# Nanobody mutations against a bacterial MerR family transcriptional regulator

The target, a MerR family transcriptional regulator: MSKVITAKEIASRFNLSYQVINRYTNAGLLQVVSKKGNIRMYDQLITEKRLKQILELINEGYPFVLIRKKIIGI

The starting nanobody, numbered sequentially along the chain: QVQLVESGGGLVQAGDSLTLSCAASGRTSGIFYLGWFRQHPGKEREFVASIFVPLGKTYYADSVKGRFTISRDDVKNMVYLQMNSLKPEDTAVYYCAASDYDSGRLRAEEYNYWGQGTQVTVSS

Structure prediction before any mutation:
């Protein structure tokens, strides 16, 4: 497991809001690996790879429903 | 939630360069696209350039490729349009625009925040 980081740290690296990270997490696209109090923690390498996949699909014009289907099958 | 203010327009001669600026303020996190559109007299706004903010990828209308450059300063929340080799047909009101939708990039109706516009006039 690579470095464990917060939703805010990931959002900052991708110029996103942490609300977007939470939305993608709640949709099953990102996986929480642990919690520190109320703060969701993520594996940095796995999560950044997945975010790039999501963002590339957004940039290609895929609607969010189809992105979920392509990535997690629902 | 996002306010956009353009500046830098003016009167220039054909062949000149001009840089437009757009100050973004308010809730700027979560913006997916930043772009420039222009409106010629009596016509609809047309796409000029955009940035897909999360990945920094840029897009240009064919009419401006090689002459115009869009760029962004994340720290200052500024968007720029460097316009080189200006032609009289570049005369228009230029608008800064932003979208917080996960989609859209080239069509004006997909942008939900707009600046007031700044006039660029290129004389021959």
């Amino acid at each position: 497991m690579s470095k464990v980081i917060t939703a805010k740290e990931i959002a900052s690296r991708f110029n996103l809001s942490y609300q977007v990270i939470n939305r993608y997490t709640n949709a099953g696209l990102l996986q929480v690996v642990s919690k520190k109090g109320n703060i969701r923690m993520y594996d940095q390498l796995i999560t950044e790879k997945r975010l790039k996949q999501i963002l590339e699909l957004i940039n290609e014009g895929y609607p969010f429903v189809l992105i979920r289907k392509k990535i997690i099958g629902i | 939630q996002v306010q956009l203010v353009e500046s830098g327009g003016g009167l220039v001669q054909a062949g000149d360069s001009l840089t437009l600026s757009c100050a973004a303020s308010g809730r700027t996190s979560g913006i997916f696209y930043l772009g420039w559109f222009r409106q010629h007299p009596g016509k609809e706004r047309e796409f000029v350039a955009s940035i897909f903010v999360p990945l920094g990828k840029t897009y240009y209308a064919d009419s401006v490729k090689g002459r115009f450059t869009i760029s962004r300063d994340d720290v200052k929340n500024m968007v720029y349009l460097q316009m080189n080799s200006l032609k009289p047909e570049d005369t228009a009101v230029y608008y800064c625009a932003a979208s917080d939708y996960d989609s859209g990039r080239l069509r004006a109706e997909e942008y939900n925040y707009w600046g007031q516009g700044t006039q660029v006039t290129v004389s021959s």

All structures and binding changes here are computational predictions, not experimental observations.

## The binder's CDRs around target Leu16 and Leu55

The first variant was Ser29Gly + Phe52Leu. Binder Ser29 grazed target Ser17, while Phe52 in CDR2 lay against target Leu55, Ile58 and Asn59. Computed binding went down, and the nanobody had no reliable placement. Leucine may have covered that helical surface less well than a ring, though glycine could also have loosened CDR1.

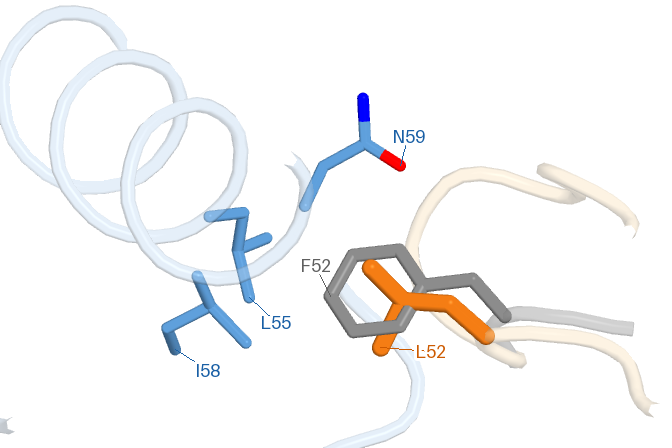
Phe52Leu beside target Leu55, Ile58 and Asn59, with the old side chain gray, the new one orange and the target blue. Here and below, any dashes link polar atoms that lie close in one sampled model; only those that persist from model to model count as bonds in the text.

Leu55Phe changed the binder's own Leu55, which touched target Leu55 and Glu56. It was predicted to destabilize the complex. No dependable binding geometry emerged, perhaps because a rigid ring fitted this spot poorly.

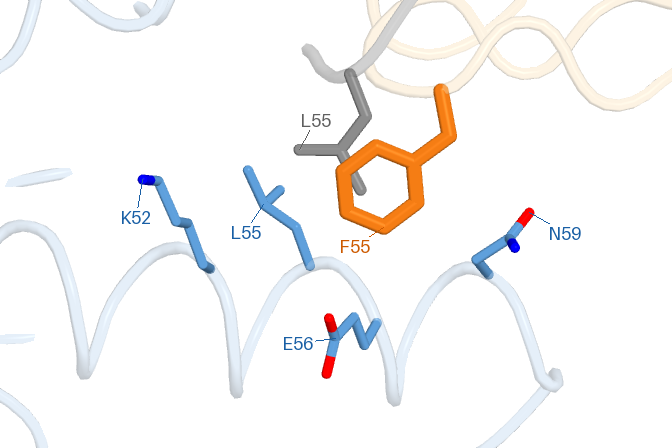
Binder Leu55Phe near target Lys52, Leu55, Glu56 and Asn59.

Next came Phe32Trp + Asp102Glu + Ala108Pro. Binder Phe32 touched target Leu16, and Ala108 had no lasting contact. Asp102 in CDR3 formed a salt bridge with target Arg23, hydrogen-bonded to Tyr24 and touched Ile58. Computed binding went up, making this the best design so far. Trp32 reached target Leu55 and Ile58 as well as Leu16, Glu102 kept only the salt bridge, and Pro108 stayed off the interface. The larger indole plausibly buried more hydrophobic surface, but this variant alone could not assign the credit.

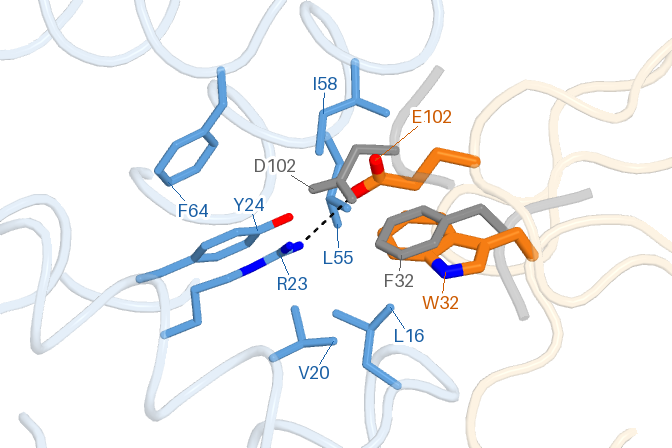
Phe32Trp and Asp102Glu among target Leu16, Val20, Arg23, Tyr24, Leu55 and Ile58.

Trp32Tyr + Glu102Asp altered that indole's hydrophobic contacts and the salt bridge to target Arg23. The pair was predicted to be harmful, leaving the pose uncertain. Aspartate had formed the bridge in the starting design, so I suspected tyrosine's smaller ring and polar hydroxyl more.

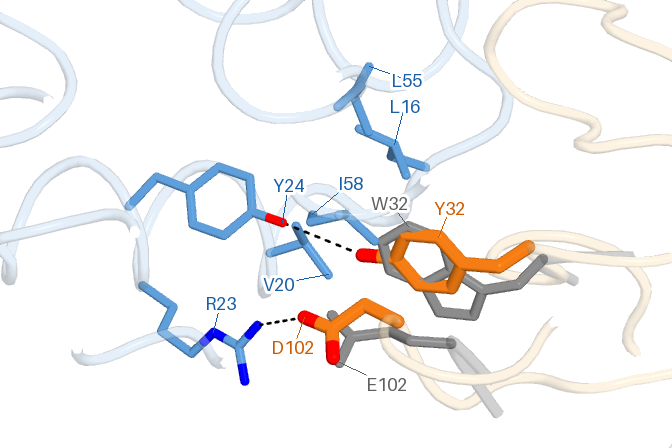
Trp32Tyr and Glu102Asp with target Leu16, Arg23, Tyr24, Leu55 and Ile58.

## CDR1 and CDR2 along the target's Lys52 to Asn59 helix

In Tyr33Leu + Pro54Ser + Leu55Pro, binder Tyr33 had hydrogen-bonded to target Asn59. Pro54 had rested on target Leu16 and Leu55, and binder Leu55 on target Lys52, Leu55 and Glu56. Computed binding fell sharply, with no trustworthy pose. Moving the proline could have reshaped CDR2, and leucine could not replace the tyrosine's hydrogen bond.

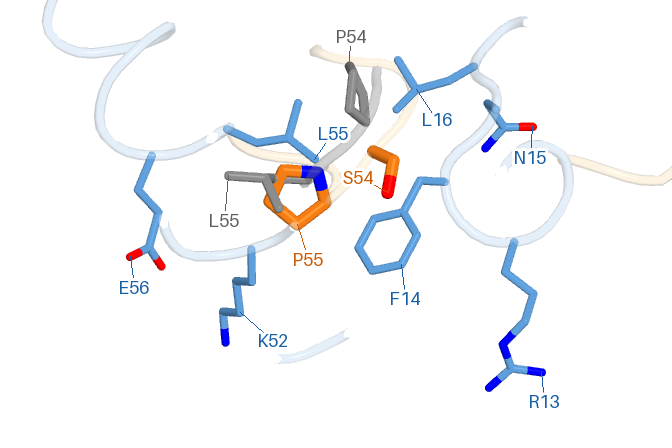
Pro54Ser and Leu55Pro, laid onto the earlier design's pose, near target Leu16, Lys52, Leu55 and Glu56.

Gly30Phe + Leu55Ile changed a binder glycine that skimmed target Asn15, Leu16 and Ser17, along with the same CDR2 leucine. This was predicted to destabilize the complex. Phe30 settled against target Ser17, while Ile55 kept target Leu55 but lost Lys52 and Glu56. Isoleucine's branching near the backbone may have shortened its reach, although the new ring could share the blame.

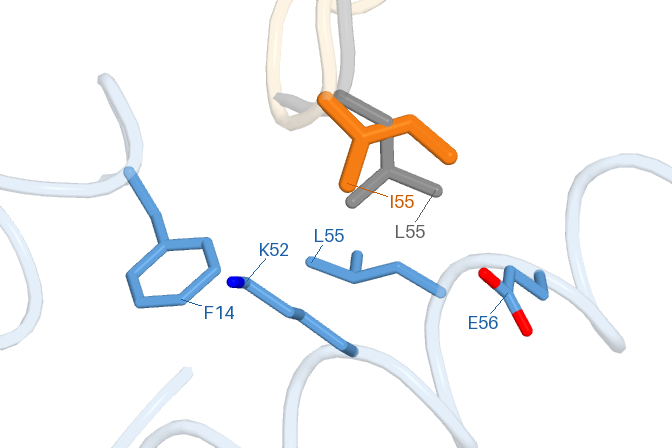
Binder Leu55Ile beside target Phe14, Lys52, Leu55 and Glu56.

Tyr33Phe + Phe52Leu + Pro54Leu replaced the binder's hydroxyl contact with target Asn59, the ring on target Leu55, Ile58 and Asn59, and the proline on target Leu16 and Leu55. The combination was predicted to be very harmful and could not be placed reliably. All the replacements were hydrophobic, suggesting that greasiness alone was not enough here.

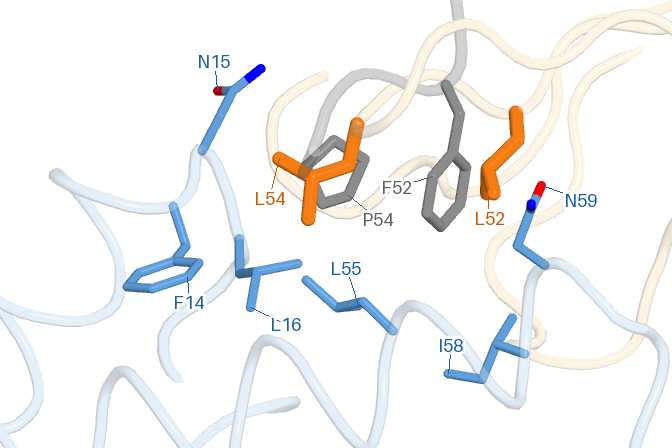
Pro54Leu and Phe52Leu near target Leu16, Leu55, Ile58 and Asn59.

Tyr33Arg changed only the binder residue hydrogen-bonded to target Asn59. Computed binding rose sharply, and this became the best design so far. Arg33 itself only brushed target Ile58 and Asn59. Elsewhere, binder Ser29 gained a backbone-to-backbone hydrogen bond with target Ser17, and Glu102 leaned on target Tyr24. Arginine's own contacts did not explain the gain; its flexibility may have let the loops seat better.

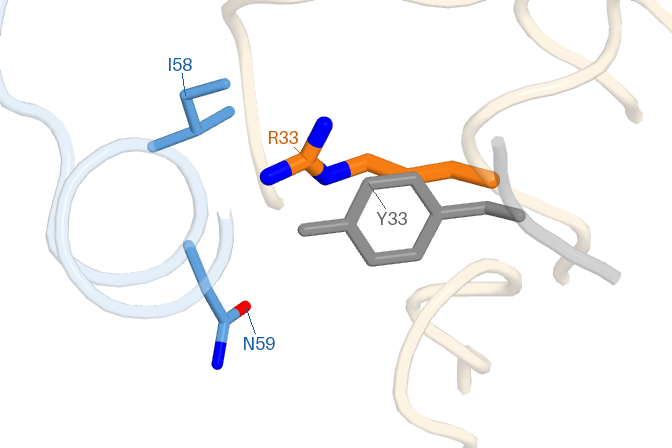
Tyr33Arg next to target Ile58 and Asn59.

With Arg33 in place came Ser29Asn + Phe52Gln + Pro54Met. Binder Ser29 made that backbone bond, while Phe52 and Pro54 covered the patch around target Leu55. The complex was predicted to be strongly destabilized, and its geometry was unresolved. Polar glutamine probably suited the patch poorly, and methionine lacked proline's backbone constraint.

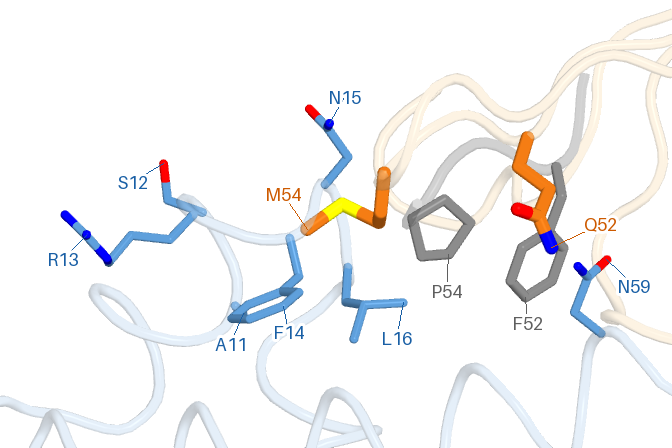
Pro54Met and Phe52Gln, laid onto the earlier design's pose, near target Phe14, Asn15, Leu16 and Asn59.

Pro54Leu + Tyr59His changed the binder proline on target Leu16 and Leu55 and a tyrosine hydrogen-bonded to target Asn59. Computed binding dropped steeply, again without a credible pose. Every variant replacing Pro54 had fared badly, consistent with a role in shaping CDR2, but each carried other mutations. Here the shorter histidine might also have missed Asn59.

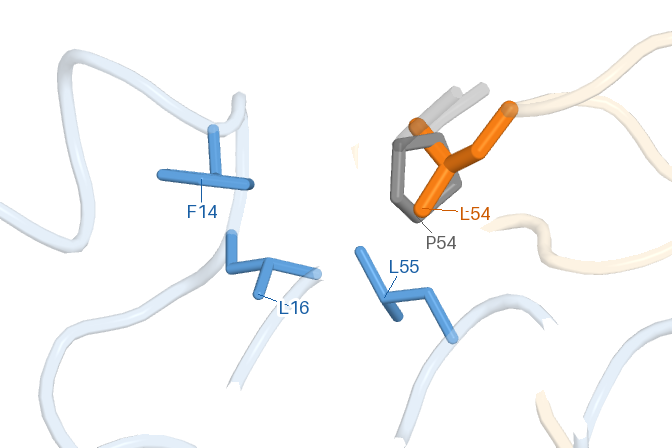
Pro54Leu near target Phe14, Leu16 and Leu55.

## The salt bridges and neighboring aromatic contacts

Lys57Ser + Glu102Asp involved binder Lys57, paired with target Glu56, and Glu102, paired with target Arg23. Glu102 by now also hydrogen-bonded to target Tyr24 and touched its ring and Ile58. Computed binding went down. Ser57 merely grazed target Asn59 and Asp102 grazed Ile58. Binder Arg105 gained a hydrogen bond to the target Asn59 backbone, but Ser29 lost its bond. Losing the salt bridges was the likeliest cost.

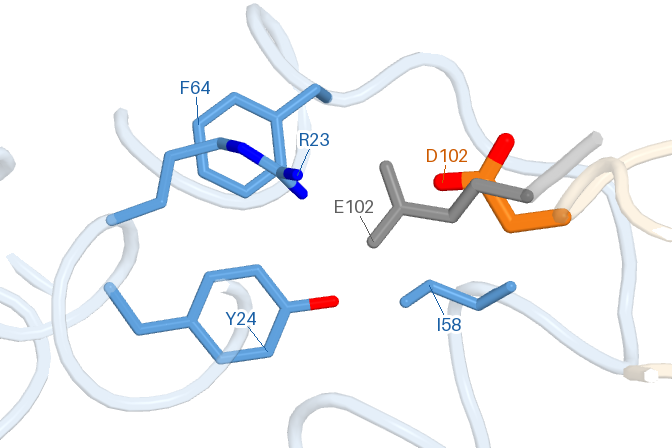
Glu102Asp with target Arg23, Tyr24, Ile58 and Phe64.

Phe52Val + Glu102Phe replaced the binder ring on target Leu55, Ile58 and Asn59 and the acid facing target Arg23 and Tyr24. It was predicted to be severely harmful, with no settled arrangement. Valine presumably left a gap, while phenylalanine offered the arginine no countercharge.

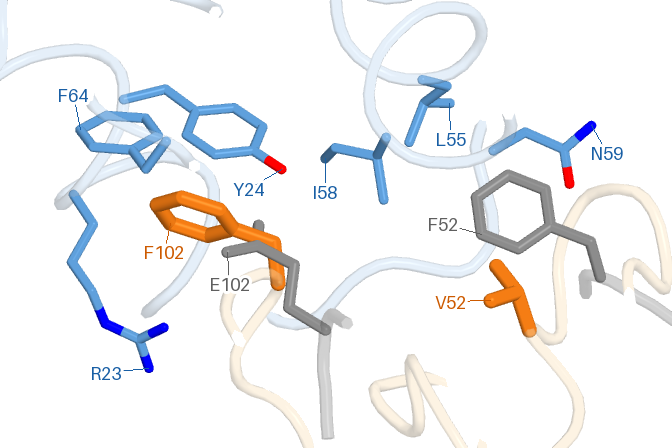
Glu102Phe and Phe52Val among target Arg23, Tyr24, Leu55, Ile58 and Asn59.

Trp32Phe restored the binder's original residue where the indole spanned target Leu16, Val20, Leu55 and Ile58. Computed binding declined. Phe32 kept Leu16 and Val20 but no longer reached Leu55 or Ile58, and the Ser29 backbone bond disappeared. This single mutation supported tryptophan's own contribution, probably through bridging both sides of the hydrophobic patch.

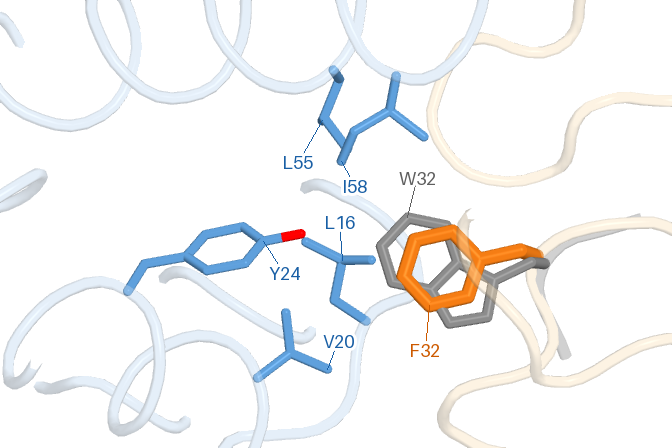
Trp32Phe amid target Leu16, Val20, Tyr24, Leu55 and Ile58.

Phe52Tyr + Glu102Asp added a hydroxyl to the binder ring on target Leu55, Ile58 and Asn59 and shortened the acid at target Arg23 and Tyr24. The pair was predicted to destabilize the complex greatly. Tyr52 hydrogen-bonded to the target Leu55 backbone and still touched Asn59, but gave up its hydrophobic contacts. Asp102 retained Arg23 and Ile58 but lost Tyr24, and the Ser29 bond was gone. The new hydrogen bond apparently could not repay those losses.

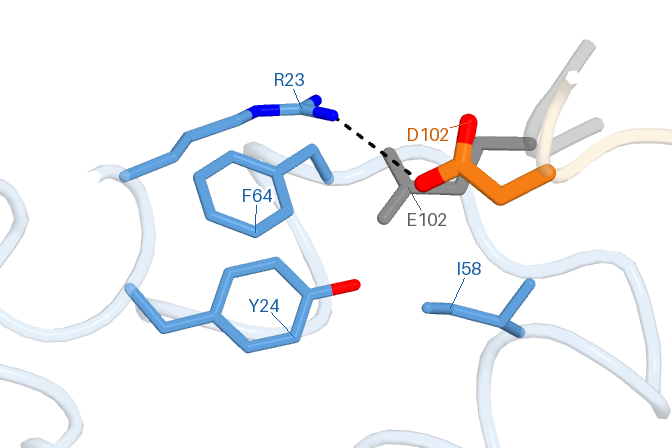
Glu102Asp beside target Arg23, Tyr24, Ile58 and Phe64.

## Loop positions at the edge of the interface

Gly104Ala + Tyr111Phe changed binder CDR3 residues with no persistent target contact. It was predicted to be helpful and became the best design so far. Neither new side chain engaged the target. However, binder Leu55 gained contact with target Phe14, Tyr59 settled against target Asn59, and Arg105 hydrogen-bonded to the target Glu60 backbone. An indirect effect, such as alanine stiffening CDR3, seemed plausible.

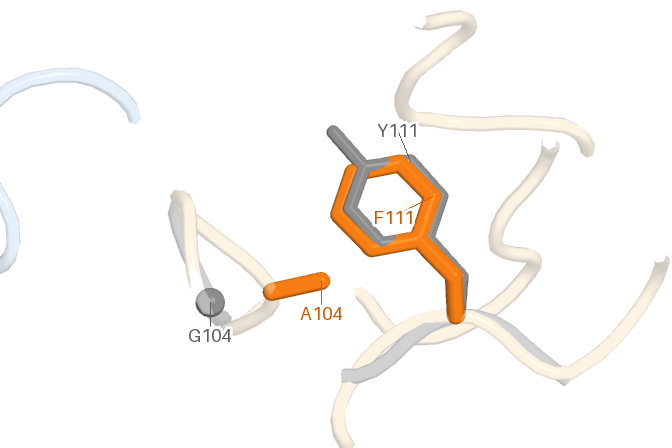
Gly104Ala and Tyr111Phe, with no target residue close enough to draw.

Ile31Val + Ser99Thr + Asp100Thr likewise changed binder residues lacking stable target contacts. Computed binding went up, and these mutations were kept. Val31 just brushed target Asn15, and the threonines stayed clear. The contacts did not explain the improvement, which might have come from loop shape or the removed negative charge.

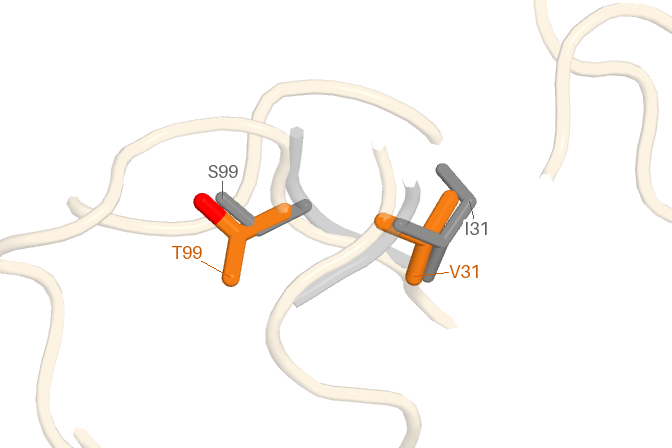
Ile31Val and Ser99Thr, with no target residue near enough to show.

## The resulting interface

The best design overall carried Ile31Val + Phe32Trp + Tyr33Arg + Ser99Thr + Asp100Thr + Asp102Glu + Gly104Ala + Ala108Pro + Tyr111Phe. It had a confidently modelled interface and was predicted to bind far better than the start.

Its sequence: QVQLVESGGGLVQAGDSLTLSCAASGRTSGVWRLGWFRQHPGKEREFVASIFVPLGKTYYADSVKGRFTISRDDVKNMVYLQMNSLKPEDTAVYYCAATTYESARLRPEEFNYWGQGTQVTVSS

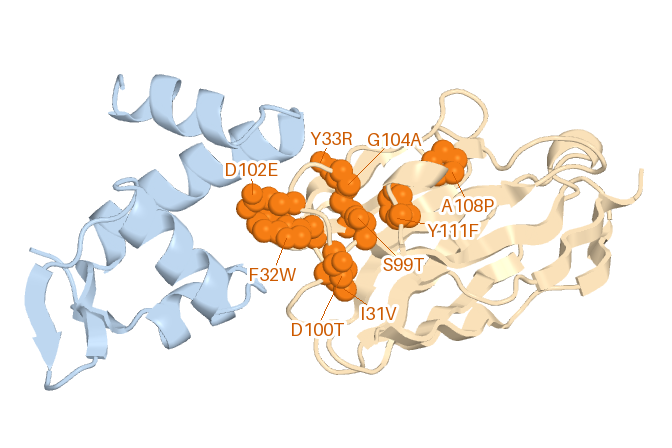
The whole final complex, with the target pale blue, the binder pale orange and the side chains that differ from the start as orange spheres.

The predictions favored close hydrophobic coverage of target Leu16, Val20, Leu55 and Ile58. That came from a large indole at binder position 32, a plain phenyl ring at 52, proline at 54 and leucine at 55. Single mutations supported Trp32 and Leu55, whereas Phe52 and Pro54 were only changed in combinations.

Around that patch, they favored complementary polar groups. Binder Glu102 met target Arg23 and Tyr24, Lys57 paired with target Glu56, and Tyr59 hydrogen-bonded to target Asn59. Arg33, the clearest single gain, ended up hydrogen-bonded to target Asn59 and its backbone. Arg105 bonded to the backbone of target Asn59 and Glu60, and the Ser29 backbone to that of target Ser17.

The predictions argued against smaller rings at binder position 32 and a ring at 55. With less certainty, they also disfavored smaller or polar residues at 52, replacing Pro54, and shortening or neutralizing the charged side chains at 57 and 102.